# Substitutions in a minibinder against Immunity protein 50

The target is Immunity protein 50 of a polymorphic toxin system from Burkholderiaceae.

Target sequence: MMSGAFDFWTGELAVDTGAKLAPRRTTRADLIAAGWTTLDSQSDWETLSVNQIMIWGHSFAVSARFHEGRFVAIDCLWNDGSILKQDWSATEDDLIREKKALSTLIASKGQTALAVTSLGVDAFEFSWGTISVRADPRSMMVLLSIAYT

Starting binder sequence: SKLLRMLQDVKDARKDDPEATRLLKTKLKSNELEGIKKELAKMPKEDLEKVKEVLKELMEDFVEDVKKKAQEVIDEAEKQIKKQ

A model of the two together, with the target as the first chain:
Amino acid sequence: MMSGAFDFWTGELAVDTGAKLAPRRTTRADLIAAGWTTLDSQSDWETLSVNQIMIWGHSFAVSARFHEGRFVAIDCLWNDGSILKQDWSATEDDLIREKKALSTLIASKGQTALAVTSLGVDAFEFSWGTISVRADPRSMMVLLSIAYT
Amino acid sequence: SKLLRMLQDVKDARKDDPEATRLLKTKLKSNELEGIKKELAKMPKEDLEKVKEVLKELMEDFVEDVKKKAQEVIDEAEKQIKKQ
Repeated sequence: MMSGAFDFWTGELAVDTGAKLAPRRTTRADLIAAGWTTLDSQSDWETLSVNQIMIWGHSFAVSARFHEGRFVAIDCLWNDGSILKQDWSATEDDLIREKKALSTLIASKGQTALAVTSLGVDAFEFSWGTISVRADPRSMMVLLSIAYT
Repeated sequence: SKLLRMLQDVKDARKDDPEATRLLKTKLKSNELEGIKKELAKMPKEDLEKVKEVLKELMEDFVEDVKKKAQEVIDEAEKQIKKQ
């Protein structure tokens, strides 16, 4: 079971298997060596993933996104959230509710306030980048994304 | 059904919307597939056959771990067809 500690000051995710997801430092080879596997490789984009990292006392499926070989983003699915249990039975209102719940978690853990909120997206802004939470009715998922500047 | 529509959207969008393919793969790899199986159990035979057809076409390019999950969905669809 992987566990991760996210540092809101730096935007870095330290995983107990030794991988550190940090802008301008994380490489594909580091993640492969740490047990991450390829989810998708298309054009100049590649995504590596693991099915479970415990962060903030919750289980997330975590993806590291690379563009032109550069680590640019982390995407997280909330495994123990309500939408994963409801899946295709969820409504758009259910997605929005889970978006708000996950945003509240981020606000609490980061001791920070939302910078932007809309029906489908909440965003927190930092010097190193943005954390966003998106309700996506196309895929019936709520996605937490950490994007670096 | 929402699942079949998502699969058809991914098929139609491919290179024009690589996020759609990535989201499908994310759902397949990170899920226990219980939600997908529940959705398949609600589908008529005609739609189950389309799920199988579209997913077989899409999965040719999937990496092995994701391909195994896609095959589980196909096997479940086949199981549901035999019940009808």

None of these binders has been made or assayed, so every structure and every effect on binding is a prediction.

## The strand around target Leu39

The first variant, V63L, lengthens a binder loop residue that rests against target Thr38 and Leu39. Predicted affinity decreases sharply, and the binder can no longer be placed on the target with confidence. Leucine may be too long for the space that valine occupies. The starting binder remains the parent sequence, the design on which the next substitution is made.

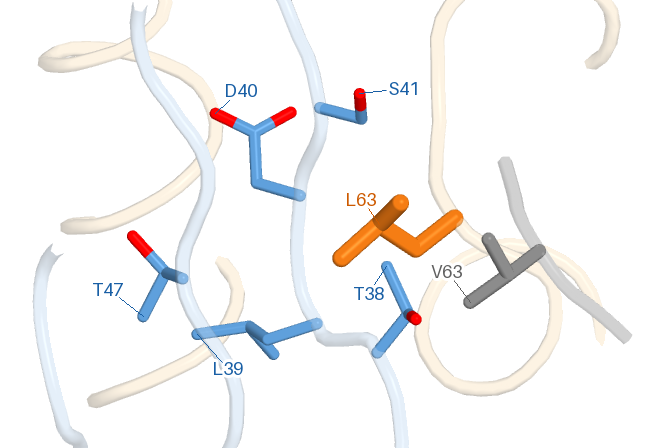
V63L laid onto the parent pose, with the old side chain in gray, the new one in orange, and target residues including Thr38, Leu39 and Asp40 in blue. These views use one predicted model apiece and draw its polar contacts as dashes; the discussion ignores those that don't recur across predictions.

K25Y replaces a helix 2 lysine that lies against target Leu39 and Asp40 and forms a salt bridge with the latter. This variant is predicted to bind worse. Tyrosine touches both residues but cannot form the salt bridge. The cost could come from the missing charge or from the bulky ring, and this variant alone cannot separate them.

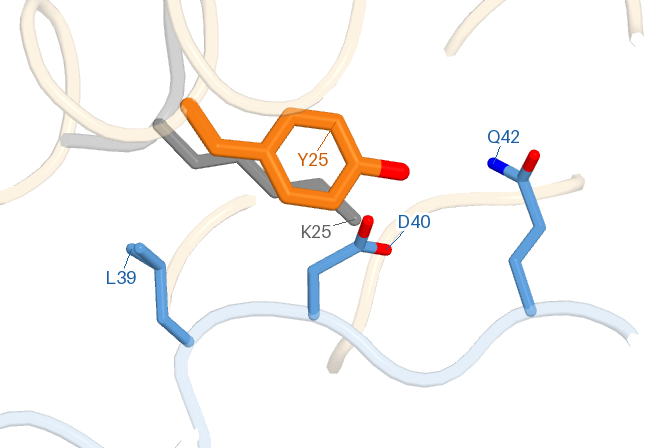
K25Y beside target Leu39, Asp40 and Gln42.

## Binder helix 2 and the turn into helix 3

P18S/S30T alters two peripheral binder residues: Pro18 grazes target Gln42, and Ser30 lightly contacts target Asn51, Ala61, Leu77 and Asn79. Predicted affinity is essentially unchanged, and the pair is not kept. Ser18 makes no lasting contact, while Thr30 settles against target Ala61. Such modest changes at the margin probably matter little, although opposing effects could also cancel.

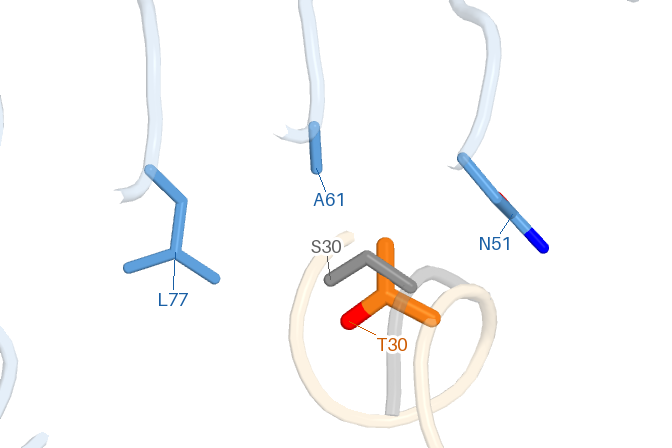
S30T with target Asn51, Ala61 and Leu77.

N31E puts a negative charge in helix 3, where asparagine only brushes target Leu84. The substitution is expected to hurt. Glutamate finds no steady partner, and binder Lys27 loses its hydrogen bond to the backbone of target Met140. An acid may be poorly suited to a surface that includes nonpolar Leu84 and acidic Asp87.

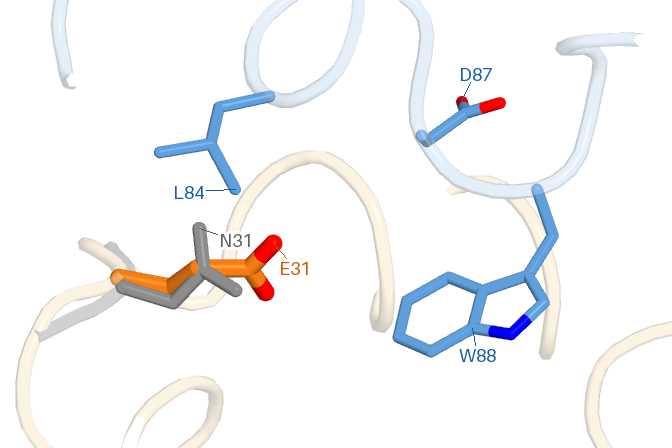
N31E near target Leu84, Asp87 and Trp88.

E19Y/K27N exchanges two charged residues in helix 2. Glu19 forms a salt bridge with target Arg134. Lys27 pairs with target Asp87, lies against Trp88 and Met141, and hydrogen bonds to the backbone of Ser139 and Met140. The variant is predicted to bind much worse and has no reliable docked position. Tyrosine lacks glutamate's charge and asparagine lacks lysine's charge and reach, so either could be responsible.

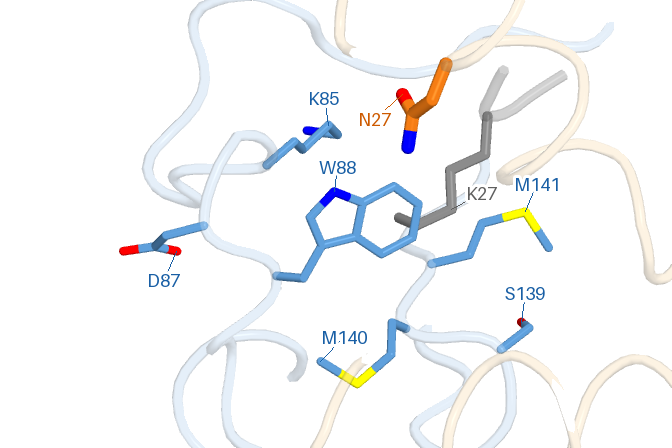
K27N among target Asp87, Trp88, Ser139, Met140 and Met141.

A20L enlarges a helix 2 alanine that just reaches target Arg138. Predicted affinity increases, and Leu20 enters the parent sequence. The leucine now packs against Arg138, while binder Lys27 gains contact with target Ser139 and loses its backbone bond to Met140. Arginine has a nonpolar stem beneath its charged tip, which plausibly offers leucine a surface to cover.

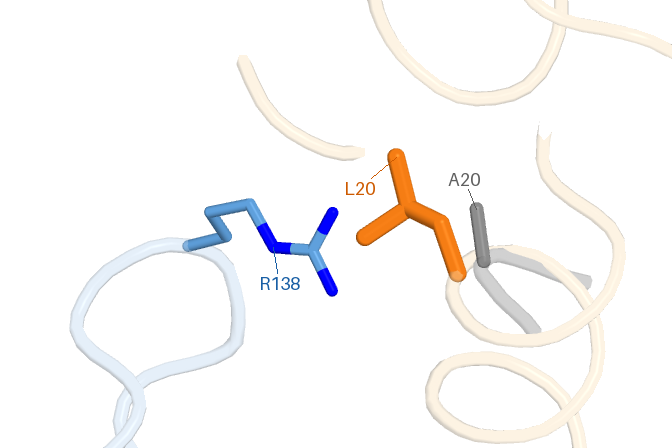
A20L next to target Arg138.

## The target strands bearing Thr37 and Asp75

D65E extends an acidic side chain in binder helix 5 by one methylene group. The original aspartate makes only glancing contact with target Thr37. A large decrease in predicted affinity follows, even though glutamate forms a hydrogen bond to Thr37 and binder Lys27 regains its bond to target Met140. The contacts do not explain this result.

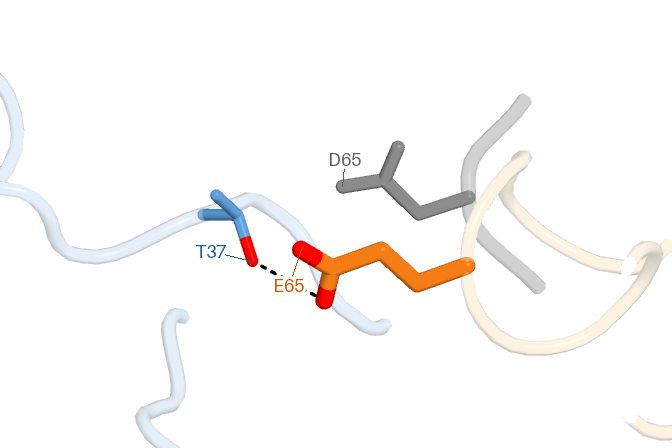
D65E next to target Thr37.

D65L replaces the same aspartate, at the edge of target Thr37, with a nonpolar side chain. This variant is also predicted to bind much worse, and its placement is uncertain. Since neither a longer acid nor a similarly shaped hydrocarbon can stand in for it, aspartate may support the binder's own local structure.

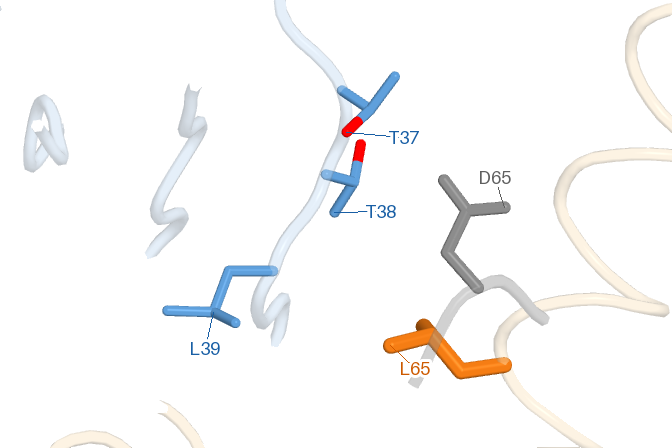
D65L laid onto the parent pose near target Thr37, Thr38 and Leu39.

R22P removes a helix 2 arginine that forms a salt bridge with target Asp75 and lies against target Arg65 despite their like charges. The substitution is expected to hurt badly. Proline only skims target Leu39, Asp40 and Thr47, and a new salt bridge from binder Glu19 to target Arg65 does not compensate. Besides losing the Asp75 pairing, proline lacks a backbone amide hydrogen and may distort the helix.

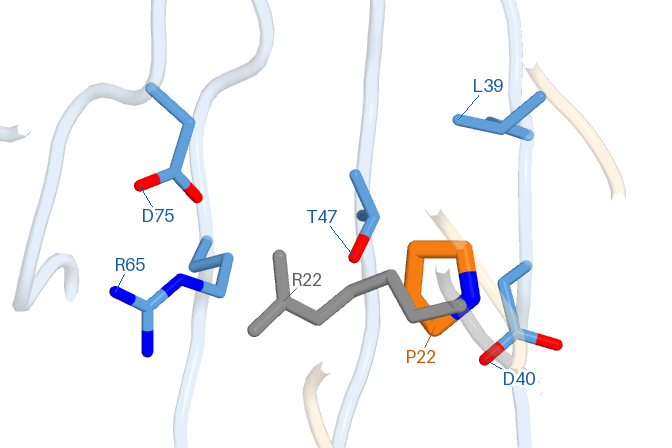
R22P with target Leu39, Asp40, Thr47, Arg65 and Asp75.

## The patches around target Trp88 and Asp40

K2R/M6F changes helix 1. Binder Lys2 contacts target Trp88 and Met140 and hydrogen bonds to the backbone of Ala90, while binder Met6 touches target Trp88 and Ser139. The variant is predicted to bind better, and both substitutions join Leu20 in the parent sequence.

Arg2 keeps the lysine's contacts and adds a hydrogen bond to the Trp88 backbone. Phe6 keeps the methionine's contacts and also reaches target Arg138. Elsewhere, binder Asn31 and Glu32 settle onto target Leu84. Arginine's additional donors and phenylalanine's broad ring could each contribute, but the gain can be assigned only to the pair.

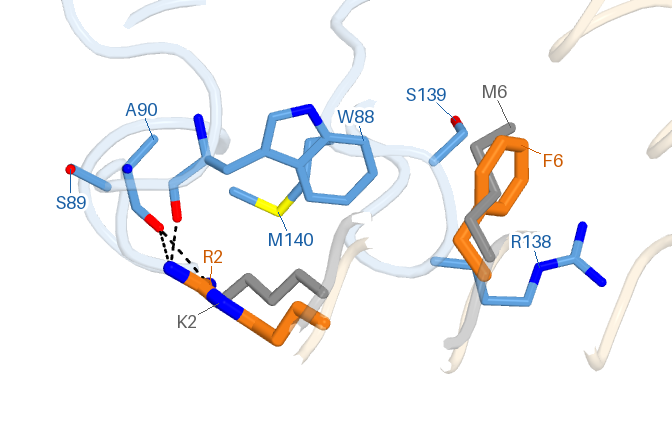
K2R/M6F with target Trp88, Ala90, Arg138, Ser139 and Met140.

F6T/E39W removes the ring that spans target Trp88, Arg138 and Ser139. It also replaces binder Glu39, which touches target Trp88 and sits near the similarly charged Asp87. Predicted affinity decreases steeply. Thr6 still meets Trp88 and hydrogen bonds to the Arg138 backbone, and the new tryptophan contacts target Trp88 and Ser89. However, binder Arg2 and Lys42 lose their hydrogen bonds to Trp88 and Ser89, respectively. Reduced packing at position 6, crowding at position 39, or both may be the cause.

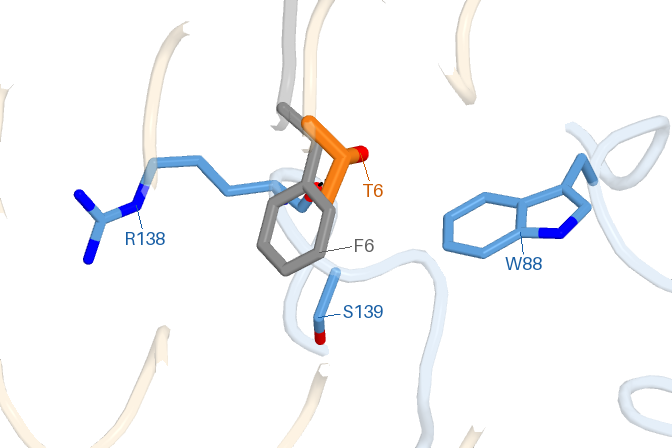
F6T beside target Trp88, Arg138 and Ser139.

K25Y is now made in the updated parent sequence, where Lys25 still rests on target Leu39 and pairs with Asp40. Here it is expected to hurt severely. Tyrosine again touches both residues, but binder Lys29 loses a hydrogen bond to the backbone of target Thr38, and binder Asn31 and Glu32 leave target Leu84. These scattered losses suggest that accommodating the ring disturbs the wider fit.

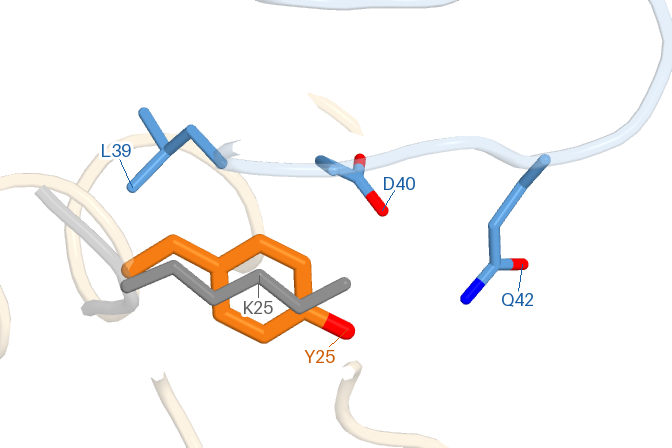
K25Y with target Leu39, Asp40 and Gln42.

L3G deletes a helix 1 side chain that leans on target Trp88. The variant is predicted to bind far worse. Glycine scarcely reaches the tryptophan, the binder shifts on the target, and binder Arg2 and Lys29 lose hydrogen bonds to the target backbone. Leucine probably helps seat helix 1, and glycine's flexibility may also weaken the helix itself.

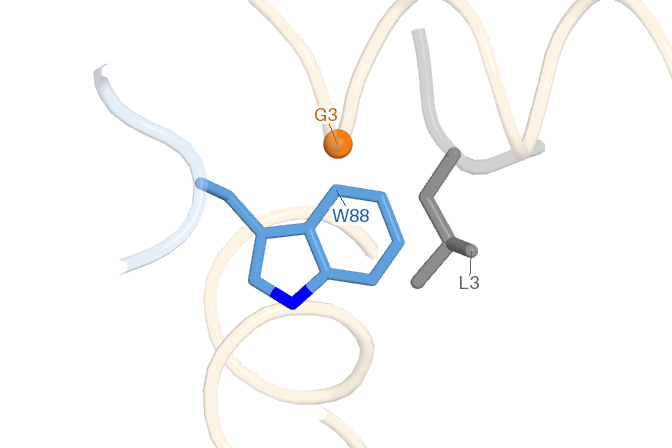
L3G next to target Trp88.

F6S/N31A shortens two binder side chains: Phe6, which covers target Trp88, Arg138 and Ser139, and Asn31, which rests on target Leu84. The decrease in predicted affinity is large. Serine touches Trp88 and bonds to the Arg138 backbone, while alanine only grazes target Lys85 and Gln86. Binder Glu32 also loses contact with Leu84. Thinner packing is a likely cause, though the share due to each substitution is unknown.

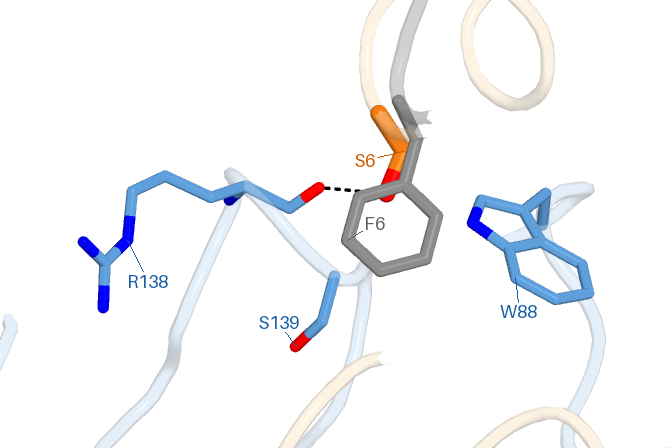
F6S beside target Trp88, Arg138 and Ser139.

K27L replaces the binder lysine that lies among target Trp88, Ser139 and Met141 and hydrogen bonds to the backbone of Ser139 and Met140. Predicted affinity decreases. Leucine preserves contact with Trp88 and Met141, but its side chain cannot donate hydrogen bonds. The site appears to use both parts of lysine, the hydrocarbon stem for packing and the amino group for the target backbone.

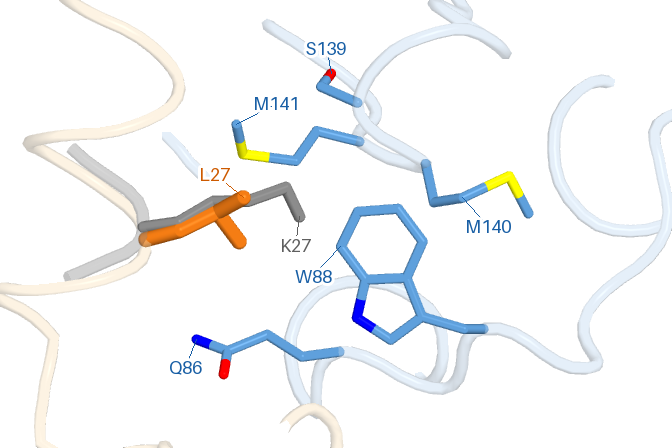
K27L among target Trp88, Ser139, Met140 and Met141.

F6T/T21R again takes the ring away from target Trp88, Arg138 and Ser139, and also changes binder Thr21, which has no stable target contact. The combination is expected to hurt. Arg21 forms a salt bridge with target Asp40 and a hydrogen bond with Gln42, and Thr6 makes the same contacts as before.

As in the other variants that shrink position 6, binder Arg2 loses its bond to the Trp88 backbone. The pattern suggests that Phe6 supports this whole patch, although no variant changes it alone.

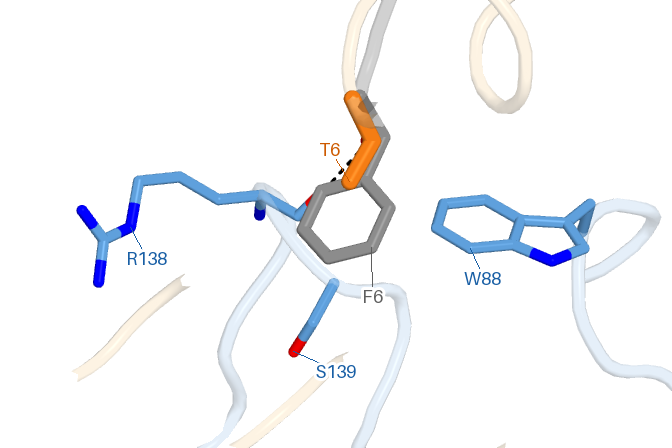
F6T with target Trp88, Arg138 and Ser139.

K25A trims the binder lysine that contacts target Leu39 and forms a salt bridge with Asp40. The substitution is expected to help, and it is kept. Alanine retains the Leu39 contact and gives up Asp40, against which binder Arg22 now packs. Binder Val63 returns to target Leu39, and binder Glu32 takes over from Thr26 on target Leu77.

The salt bridge is evidently dispensable in the model. Because alanine and tyrosine both remove it, size is the likelier explanation for their opposite effects: a small residue may let its neighbors settle closer to the target.

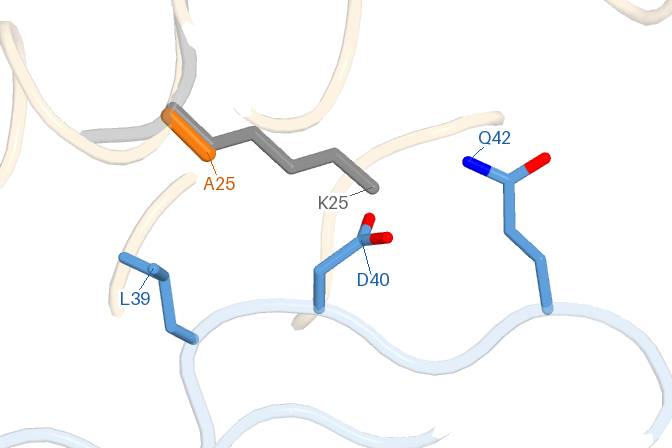
K25A beside target Leu39, Asp40 and Gln42.

## The interface as a whole

The best design carries K2R/M6F/A20L/K25A. It is predicted to bind far better than the starting binder, and its interface is modelled with confidence.

Final binder sequence: SRLLRFLQDVKDARKDDPELTRLLATKLKSNELEGIKKELAKMPKEDLEKVKEVLKELMEDFVEDVKKKAQEVIDEAEKQIKKQ

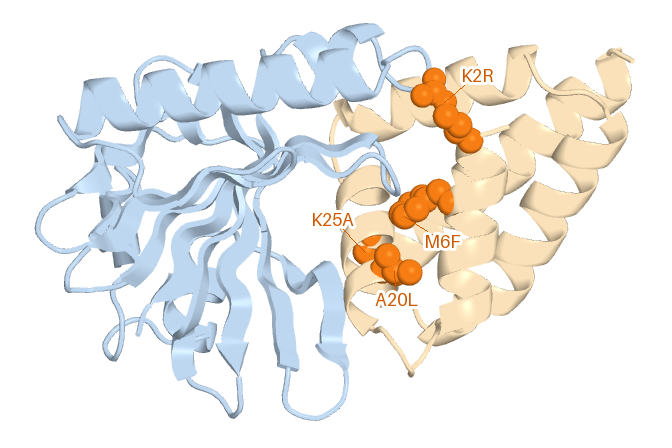
The final complex, with the target in pale blue, the binder in pale orange and the side chains of K2R/M6F/A20L/K25A as orange spheres.

The predictions favor a binder that packs closely around target Trp88 and the segment from Arg138 to Met141. On helix 1, this means a long hydrogen bond donor at position 2 together with an aromatic ring at 6, and a substantial nonpolar side chain at 3. On helix 2, it means leucine at 20 to cover target Arg138 and lysine at 27 to combine packing with bonds to the target backbone.

Against the target's strands, the predictions favor arginine at binder position 22 to pair with Asp75, and compact side chains facing Leu39, namely alanine at 25 and valine at 63. Aspartate is preferred at binder position 65, though its contacts do not show why. Binder Lys29 hydrogen bonds to target Thr37, Thr38 and Ser49, but no variant tests its importance.

The changes to avoid, on these predictions, are added bulk at binder positions 25 and 63, glycine at 3, proline at 22, glutamate at 31 and probably small polar residues at 6. A new hydrogen bond or salt bridge does not by itself ensure higher predicted affinity, so each should be weighed against the fit of the surrounding side chains.